# Mutating a minibinder against a lipocalin-like protein

A phenylalanine on a β-strand of the target was the landmark of this binding site, its aromatic ring set beside an isoleucine in an otherwise largely polar stretch. The target was a lipocalin-like domain-containing protein from *Crepidotus variabilis*, and the binder was a 75-residue miniprotein.

Target sequence: MPTSDGYIKTTSSGSKFMAVFTINDTNYTFSGPLGGSSQPWNCNNASVTYKSRQKDLTSSRTFEGHVGPRKVRFQLENDVTITGTLDMPIHPPNSVSGTGSWTSNFEIKNAYED

Starting binder sequence: DLYGPNAVLSKEDFEELLREGTMSKIVPDEDLERAIEQLRRFAKEHPDIYLRVQVQGKAVDGKIRNTVSVERKYN

Co-folded model of the target and the binder:
Amino acid sequence: MPTSDGYIKTTSSGSKFMAVFTINDTNYTFSGPLGGSSQPWNCNNASVTYKSRQKDLTSSRTFEGHVGPRKVRFQLENDVTITGTLDMPIHPPNSVSGTGSWTSNFEIKNAYED
Amino acid sequence: DLYGPNAVLSKEDFEELLREGTMSKIVPDEDLERAIEQLRRFAKEHPDIYLRVQVQGKAVDGKIRNTVSVERKYN
Repeated sequence: MPTSDGYIKTTSSGSKFMAVFTINDTNYTFSGPLGGSSQPWNCNNASVTYKSRQKDLTSSRTFEGHVGPRKVRFQLENDVTITGTLDMPIHPPNSVSGTGSWTSNFEIKNAYED
Repeated sequence: DLYGPNAVLSKEDFEELLREGTMSKIVPDEDLERAIEQLRRFAKEHPDIYLRVQVQGKAVDGKIRNTVSVERKYN
């Protein structure tokens, strides 16, 4: 299954997250509210595992996840997995959940560049 | 043909894009790949422009949808 690198950041309250992955020069962002989180955390090194970016890294997806002590794992409803290494350990570890939304931005140029 | 029976983006959508420089449409997951292919064909027919596309996921009434926003730019 394809895996692509990126990062995860949370807001200062830890109530929202944004995970960004770069795939063939296109940024795919998964973001939303983060249920069950009580403190901010970040992963400068994160990965997304998927089958098909066009089908999997789209729309809104529910997830369940685990944060800490040193790693983060989100399991999305469509078998997409987001993992990361925490920049700072979190103790005690805790479970998180929510619904995130994918956003991507790209350019389409004429066929001369294909 | 750009506007065949399986077209997701309509002639009116593309006319708006040319006229206003932008257009936006809510597209279900299953139609997203086809909509993007229509945009690629459109760009091929207009070599003086390129398109900047944003696809944003939304849940609407429990249904999975995407907002496809397109901006016309000049090379």

All structures and outcomes were computed rather than measured, with each effect judged by comparing predicted interfaces.

In the starting design, the binder's second strand paired with the target strand running from Trp102 through Phe106 to Ile108. The binder's second helix lay against that strand and also reached target Thr58, Ser59 and Arg61. Each candidate was made from the best design so far, called the reference. Mutations always refer to the binder.

## Candidate 1: Arg40Lys

Binder Arg40, in the second helix, rested against target Ile108. By the model's reckoning, the Arg40Lys variant was about as good a binder as the reference. Lysine kept the contact, suggesting that either long, positive side chain could cover the isoleucine. The starting design remained the reference.

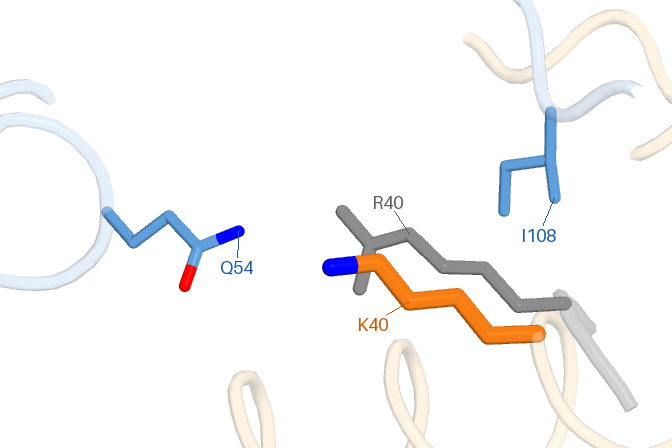
Arg40Lys near target Gln54 and Ile108, with the old side chain gray, the new one orange and target residues blue. In every panel, a dashed line is a polar contact in that particular model; the text goes by what most predictions agree on, which may be fewer bonds.

## Candidate 2: Lys44Leu + Leu51Thr

Binder Lys44, in the second helix, grazed target Asn110, while Leu51, in the second strand, shared a backbone hydrogen bond with target Ile108. Given both mutations, the model expected diminished binding, and they were dropped.

Leu44 met target Ala111, and Thr51 kept the backbone bond. These contacts did not explain the decline. Losing a leucine may have disturbed the binder's own packing, but neither mutation was tested alone.

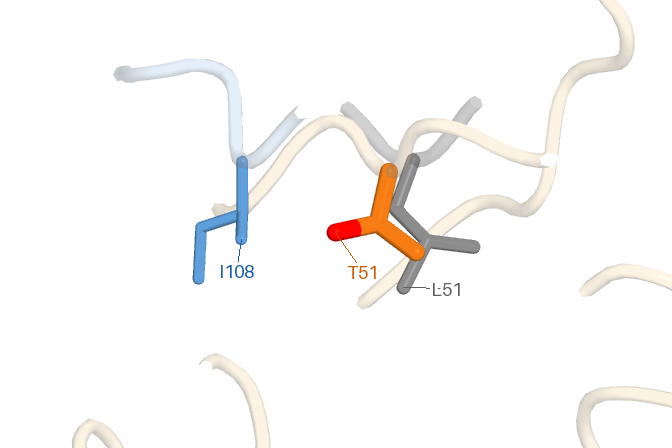
Leu51Thr beside target Ile108.

## Candidate 3: Tyr50His + Val55Ala

In the binder's second strand, Tyr50 lay against target Glu107 and Lys109, and Val55 paired its backbone with target Ser104. The predicted complex bearing both mutations was likely far looser than with the reference.

The model could not place this binder with confidence, so no new contacts could be read. Both mutations removed nonpolar surface and replaced good strand formers, which may have undermined the pairing. Neither was kept.

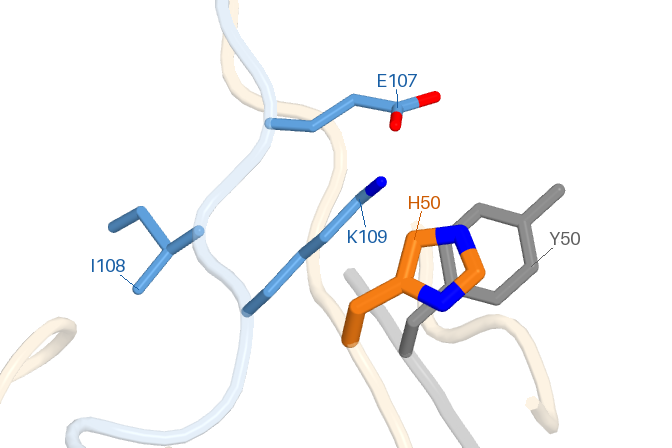
Tyr50His with target Glu107, Ile108 and Lys109.

## Candidate 4: Ser69Thr

Binder Ser69, in the third strand, had no consistent contact with the target. With threonine there, binding was predicted to stay roughly flat. Threonine found no partner either, so its extra methyl group probably lay too far away to matter. Serine stayed.

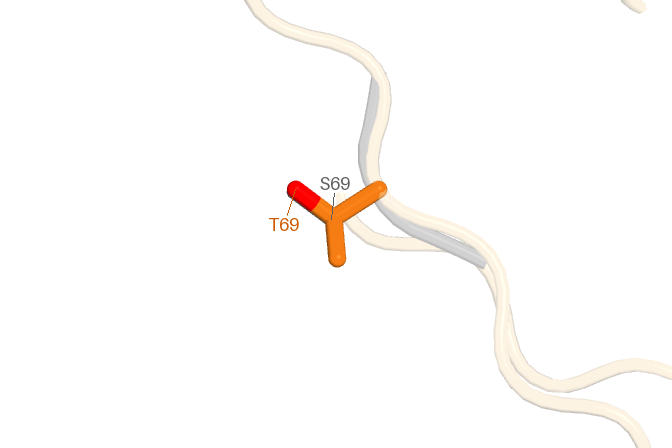
Ser69Thr, with no target residue near enough to draw.

## Candidate 5: Val53Ala

Binder Val53, in the second strand, bonded to the backbone of target Phe106 and nestled against both that residue and Ile108. The alanine mutant was expected to bind less avidly than the reference.

Alanine preserved the bond and the contact with target Phe106 but no longer reached Ile108. Valine's two methyl groups apparently bridged this hydrophobic pair, and it was retained.

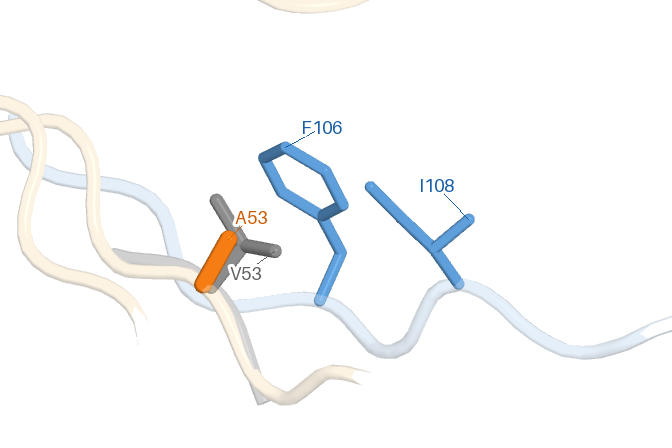
Val53Ala facing target Phe106 and Ile108.

## Candidate 6: Arg40Lys + Lys58Glu

Binder Arg40 covered target Ile108, and Lys58, in the second strand, only brushed target Ser59 and Ser60. The model reckoned the double variant a stronger binder, and it became the reference.

Both new residues made the same contacts as the old ones. Because Arg40Lys alone had been neutral, Lys58Glu was the likelier cause. A negative charge may have suited the neighborhood of target Arg61, although no direct contact showed this.

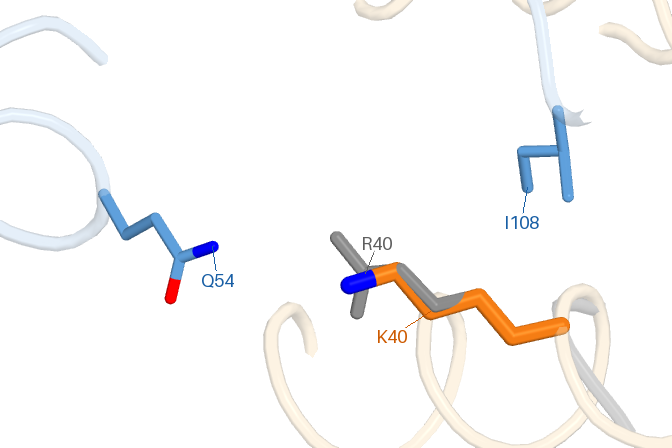
Arg40Lys with target Gln54 and Ile108.

## Candidate 7: Glu58His

The binder's new Glu58 lay at the fringe of target Ser59 and Ser60. Given histidine instead, the model expected weaker binding, so glutamate stayed.

His58 hydrogen-bonded through its backbone to target Ser60. That was evidently not enough to offset the loss of glutamate, consistent with a preference for negative charge here.

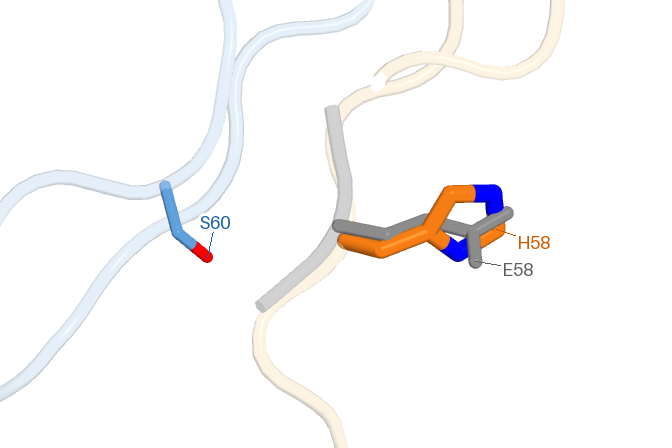
Glu58His next to target Ser60.

## Candidate 8: Pro47Glu

In the reference, binder Pro47 sat in a loop against target Tyr112. The modelled complex bearing Pro47Glu was likely about as tight as before. Glutamate gave up that contact and only skimmed target Asn110, suggesting that the proline's packing contributed little. The mutation was not adopted.

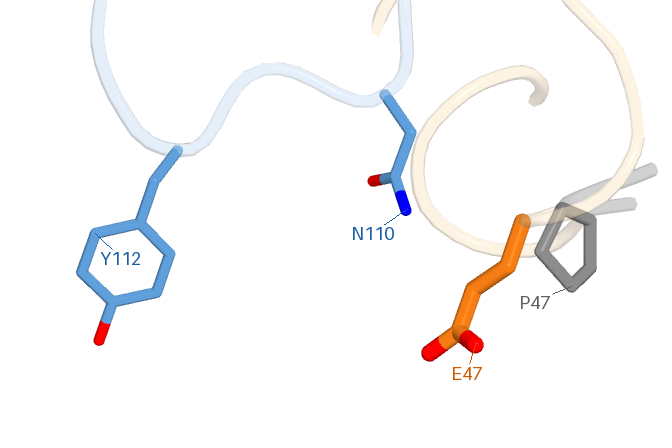
Pro47Glu with target Asn110 and Tyr112.

## Candidate 9: Arg52Glu + Ala59Leu

In the binder's second strand, Arg52 formed a salt bridge with target Glu107, and the backbone of Ala59 bonded to target Ser60. With both mutations applied, predicted binding fell sharply, and the pair was discarded.

Glu52 put a negative charge beside target Glu107, while Leu59 scarcely reached target Ser59. Binder Gly57 gained a backbone bond to that serine, but binder Asp29 lost its links to target Thr58, Ser59 and Arg61. Both charge repulsion and disturbed loop contacts could have contributed.

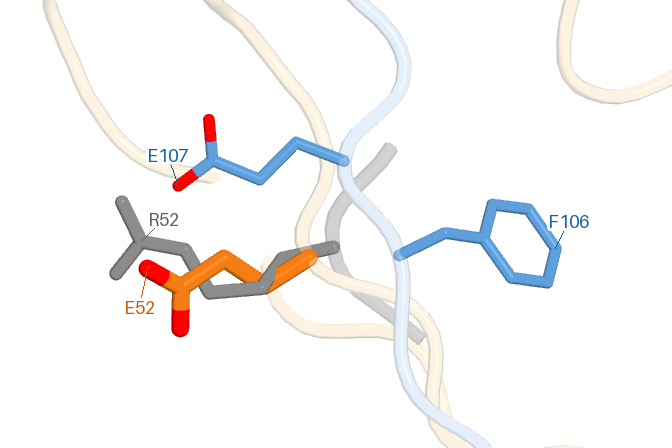
Arg52Glu beside target Phe106 and Glu107.

## Candidate 10: Glu58Tyr

Binder Glu58 made only glancing contact with target Ser59 and Ser60. The tyrosine mutant was expected to bind far less avidly than the reference and was set aside.

Tyrosine brushed target Ser60 and Ser101, and binder Asp29 lost its hydrogen bond to target Thr58. Like histidine, tyrosine removed the negative charge, and its larger ring may also have shifted the fit.

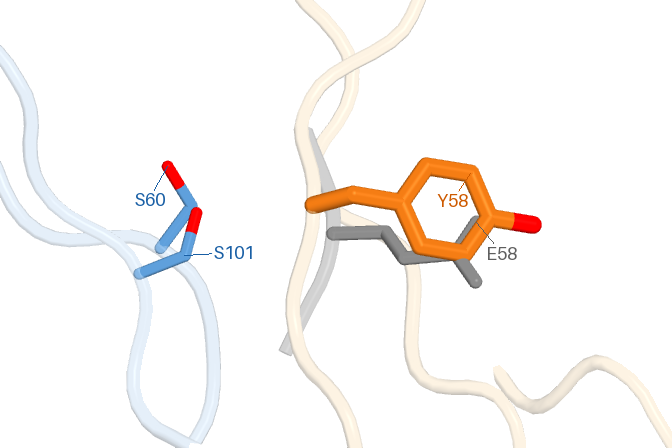
Glu58Tyr near target Ser60 and Ser101.

## Candidate 11: Gln56Phe

Binder Gln56, in the second strand, touched target Thr103 and hydrogen-bonded to it. By the model's reckoning, Gln56Phe made a much weaker binder, so glutamine stayed.

Phenylalanine still touched the threonine but could not supply the bond, and binder Asp29 lost its bonds to target Thr58 and Arg61. This position seemed to need a polar partner for the threonine's hydroxyl group.

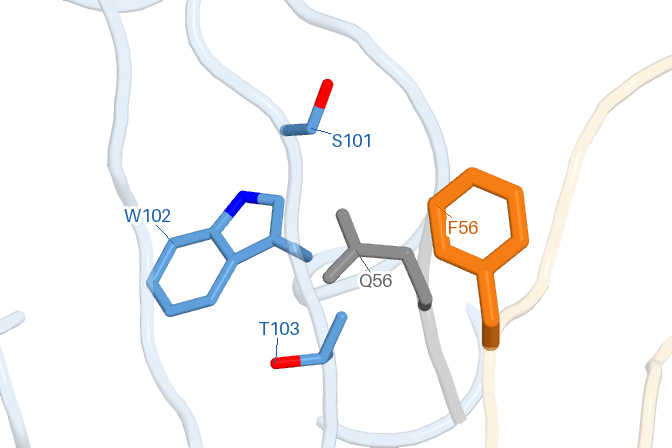
Gln56Phe opposite target Ser101, Trp102 and Thr103.

## Candidate 12: Gly57Thr

Binder Gly57, in the second strand, paired its backbone with target Trp102. Given threonine there, the model expected greatly diminished binding, and glycine was kept.

Threonine preserved the pairing and added hydrogen bonds to target Ser59, Ser101 and Trp102. However, binder Asp29 lost its bonds to target Thr58 and Arg61, and binder Asn66 lost its bond to the backbone of target Ser59. A side chain here probably wedged against the target loop, gaining local contacts at the expense of others.

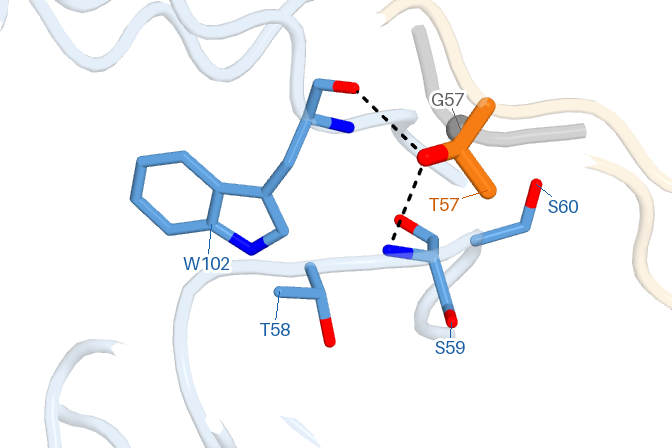
Gly57Thr among target Thr58, Ser59, Ser60 and Trp102.

## Candidate 13: Lys44Ala + Arg52Leu

Binder Lys44 grazed target Asn110, and Arg52 lay along target Glu107 in a salt bridge. The predicted complex bearing both mutations was likely little different from the reference, which stood.

Ala44 made no lasting contact, while Leu52 still leaned on target Glu107. The salt bridge thus appeared dispensable, so its loss alone was unlikely to explain candidate 9.

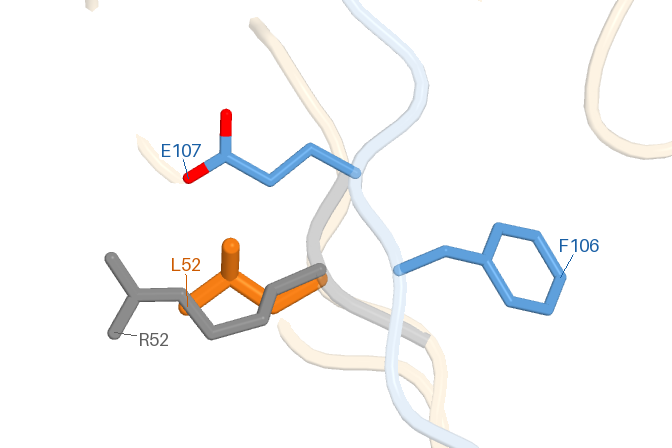
Arg52Leu beside target Phe106 and Glu107.

## Candidate 14: Leu32Phe + Ala43Val

In the binder's second helix, Leu32 rested on target Thr58, and Ala43 just reached target Ile108 and Asn110. With both enlarged, binding was predicted to go down, and neither mutation was kept.

Phe32 still met target Thr58. Val43 pressed against target Ile108, Lys109 and Asn110, bonding to the last through its backbone, and binder Leu39 reached target Ile108. Yet binder Gln54 lost its hydrogen bond to target Asn105, hinting that the added bulk disturbed the paired strands.

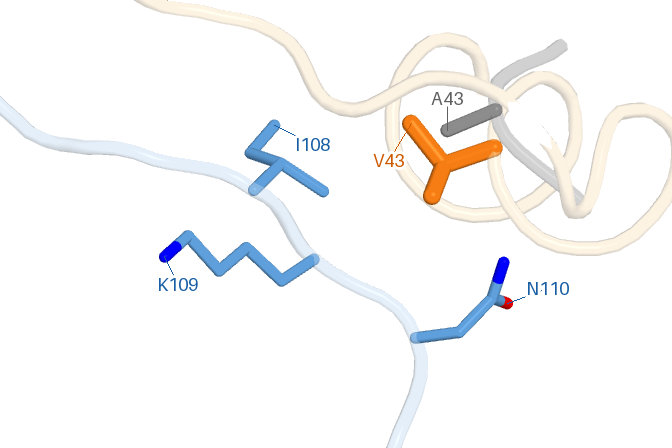
Ala43Val with target Ile108, Lys109 and Asn110.

## Candidate 15: Val53Phe

Binder Val53 spanned target Phe106 and Ile108. The phenylalanine mutant was expected to bind much less avidly than the reference, so valine stayed.

The ring kept both contacts, the backbone bond survived, and binder Ala43 now packed against target Ile108. The contacts therefore did not explain the loss. Together with the alanine result, it suggested a space that valine filled and phenylalanine overfilled.

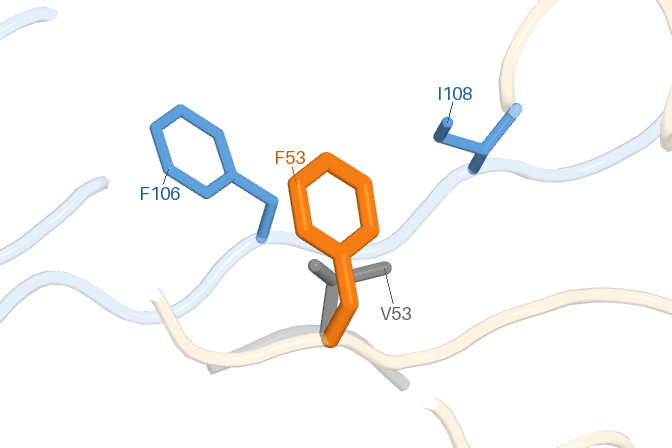
Val53Phe facing target Phe106 and Ile108.

## Candidate 16: Ile64Leu

Binder Ile64, in the third strand, lay against target Ser59. The model reckoned the Ile64Leu variant a stronger binder, and it became the reference.

Leucine touched the same serine, so no new contact accounted for the gain. Moving the side chain's branch farther from the backbone may have eased its fit against the target loop.

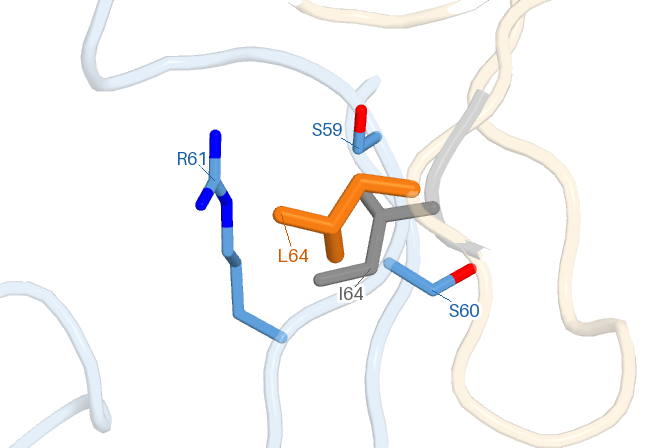
Ile64Leu near target Ser59, Ser60 and Arg61.

## Candidate 17: Ala59Arg

Binder Ala59 used its backbone to hydrogen-bond with target Ser60. Given arginine there, the model expected improved binding, and this variant became the reference.

Arginine bonded to the backbone of target Ser60 and formed a salt bridge with target Glu77. Binder Glu33 also met target Gln54, and binder Gly57 bonded to target Ser101, while binder Asp29, Glu58 and Asn66 gave up bonds to target Ser59 or Ser60. Reaching the glutamate with a long, positive side chain probably outweighed those losses.

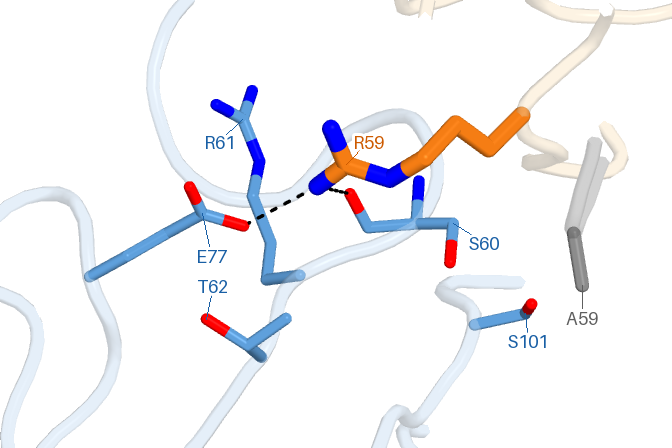
Ala59Arg with target Ser60, Arg61, Thr62, Glu77 and Ser101.

## Candidate 18: Gln56Asn

Binder Gln56 hydrogen-bonded to target Thr103. The modelled complex bearing Gln56Asn was likely about as tight as with the reference, which was retained.

The shorter amide kept the bond, and binder Asp29 gained contact with target Ser59. Alongside Gln56Phe, this suggested that hydrogen bonding mattered more here than exact length.

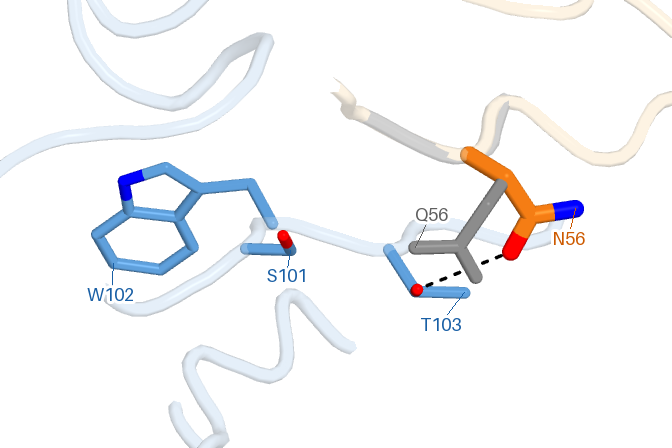
Gln56Asn opposite target Ser101, Trp102 and Thr103.

## Candidate 19: Leu32Phe

Binder Leu32 rested on target Thr58. With Leu32Phe applied alone, binding was predicted to stay about level, and leucine remained.

The ring reached target Gln54 as well as Thr58, and binder Asp29 met target Ser59. In exchange, binder Ile36 left target Phe106, and binder Gln54 lost its packing with target Thr103 and its bond to target Asn105. Gains and losses apparently cancelled. This pointed toward Ala43Val as the liability in candidate 14, although the reference had since changed.

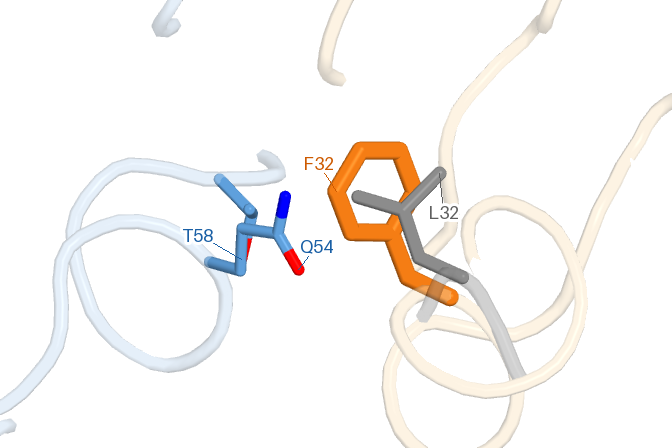
Leu32Phe beside target Gln54 and Thr58.

## The final design and what the target wants

The best design was candidate 17, carrying Arg40Lys + Lys58Glu + Ala59Arg + Ile64Leu. It was predicted to bind far better than the starting design, with a confidently modelled interface.

Final binder sequence: DLYGPNAVLSKEDFEELLREGTMSKIVPDEDLERAIEQLKRFAKEHPDIYLRVQVQGERVDGKLRNTVSVERKYN

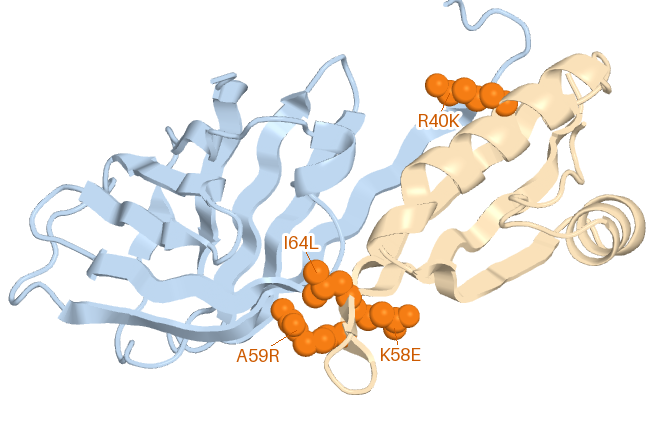
The whole final complex, with the target pale blue, the binder pale orange and side chains that differ from the start as orange spheres.

The predictions favored a binder strand paired through the backbones of positions 51, 53, 55 and 57 with target Ile108, Phe106, Ser104 and Trp102. At its center they preferred valine at 53, with binder Ile36 and a lysine or arginine at 40 helping to cover the target's hydrophobic pair. An amide at binder position 56 suited target Thr103. Binder Tyr50, Leu51 and Val55 seemed worth preserving, although each was changed only alongside another residue.

Around the target's Thr58 to Arg61 segment, the predictions favored a binder with glycine at 57, glutamate at 58, leucine at 64 and an arginine at 59 that reached target Glu77. They also favored keeping binder Asp29 bonded to target Thr58 and Arg61, since several of the largest declines broke one or both links.

The changes to avoid, by these predictions, were a much smaller or larger side chain at binder position 53, aromatic rings at 56 or 58, added bulk at 57 and possibly 43, and probably a negative charge facing target Glu107.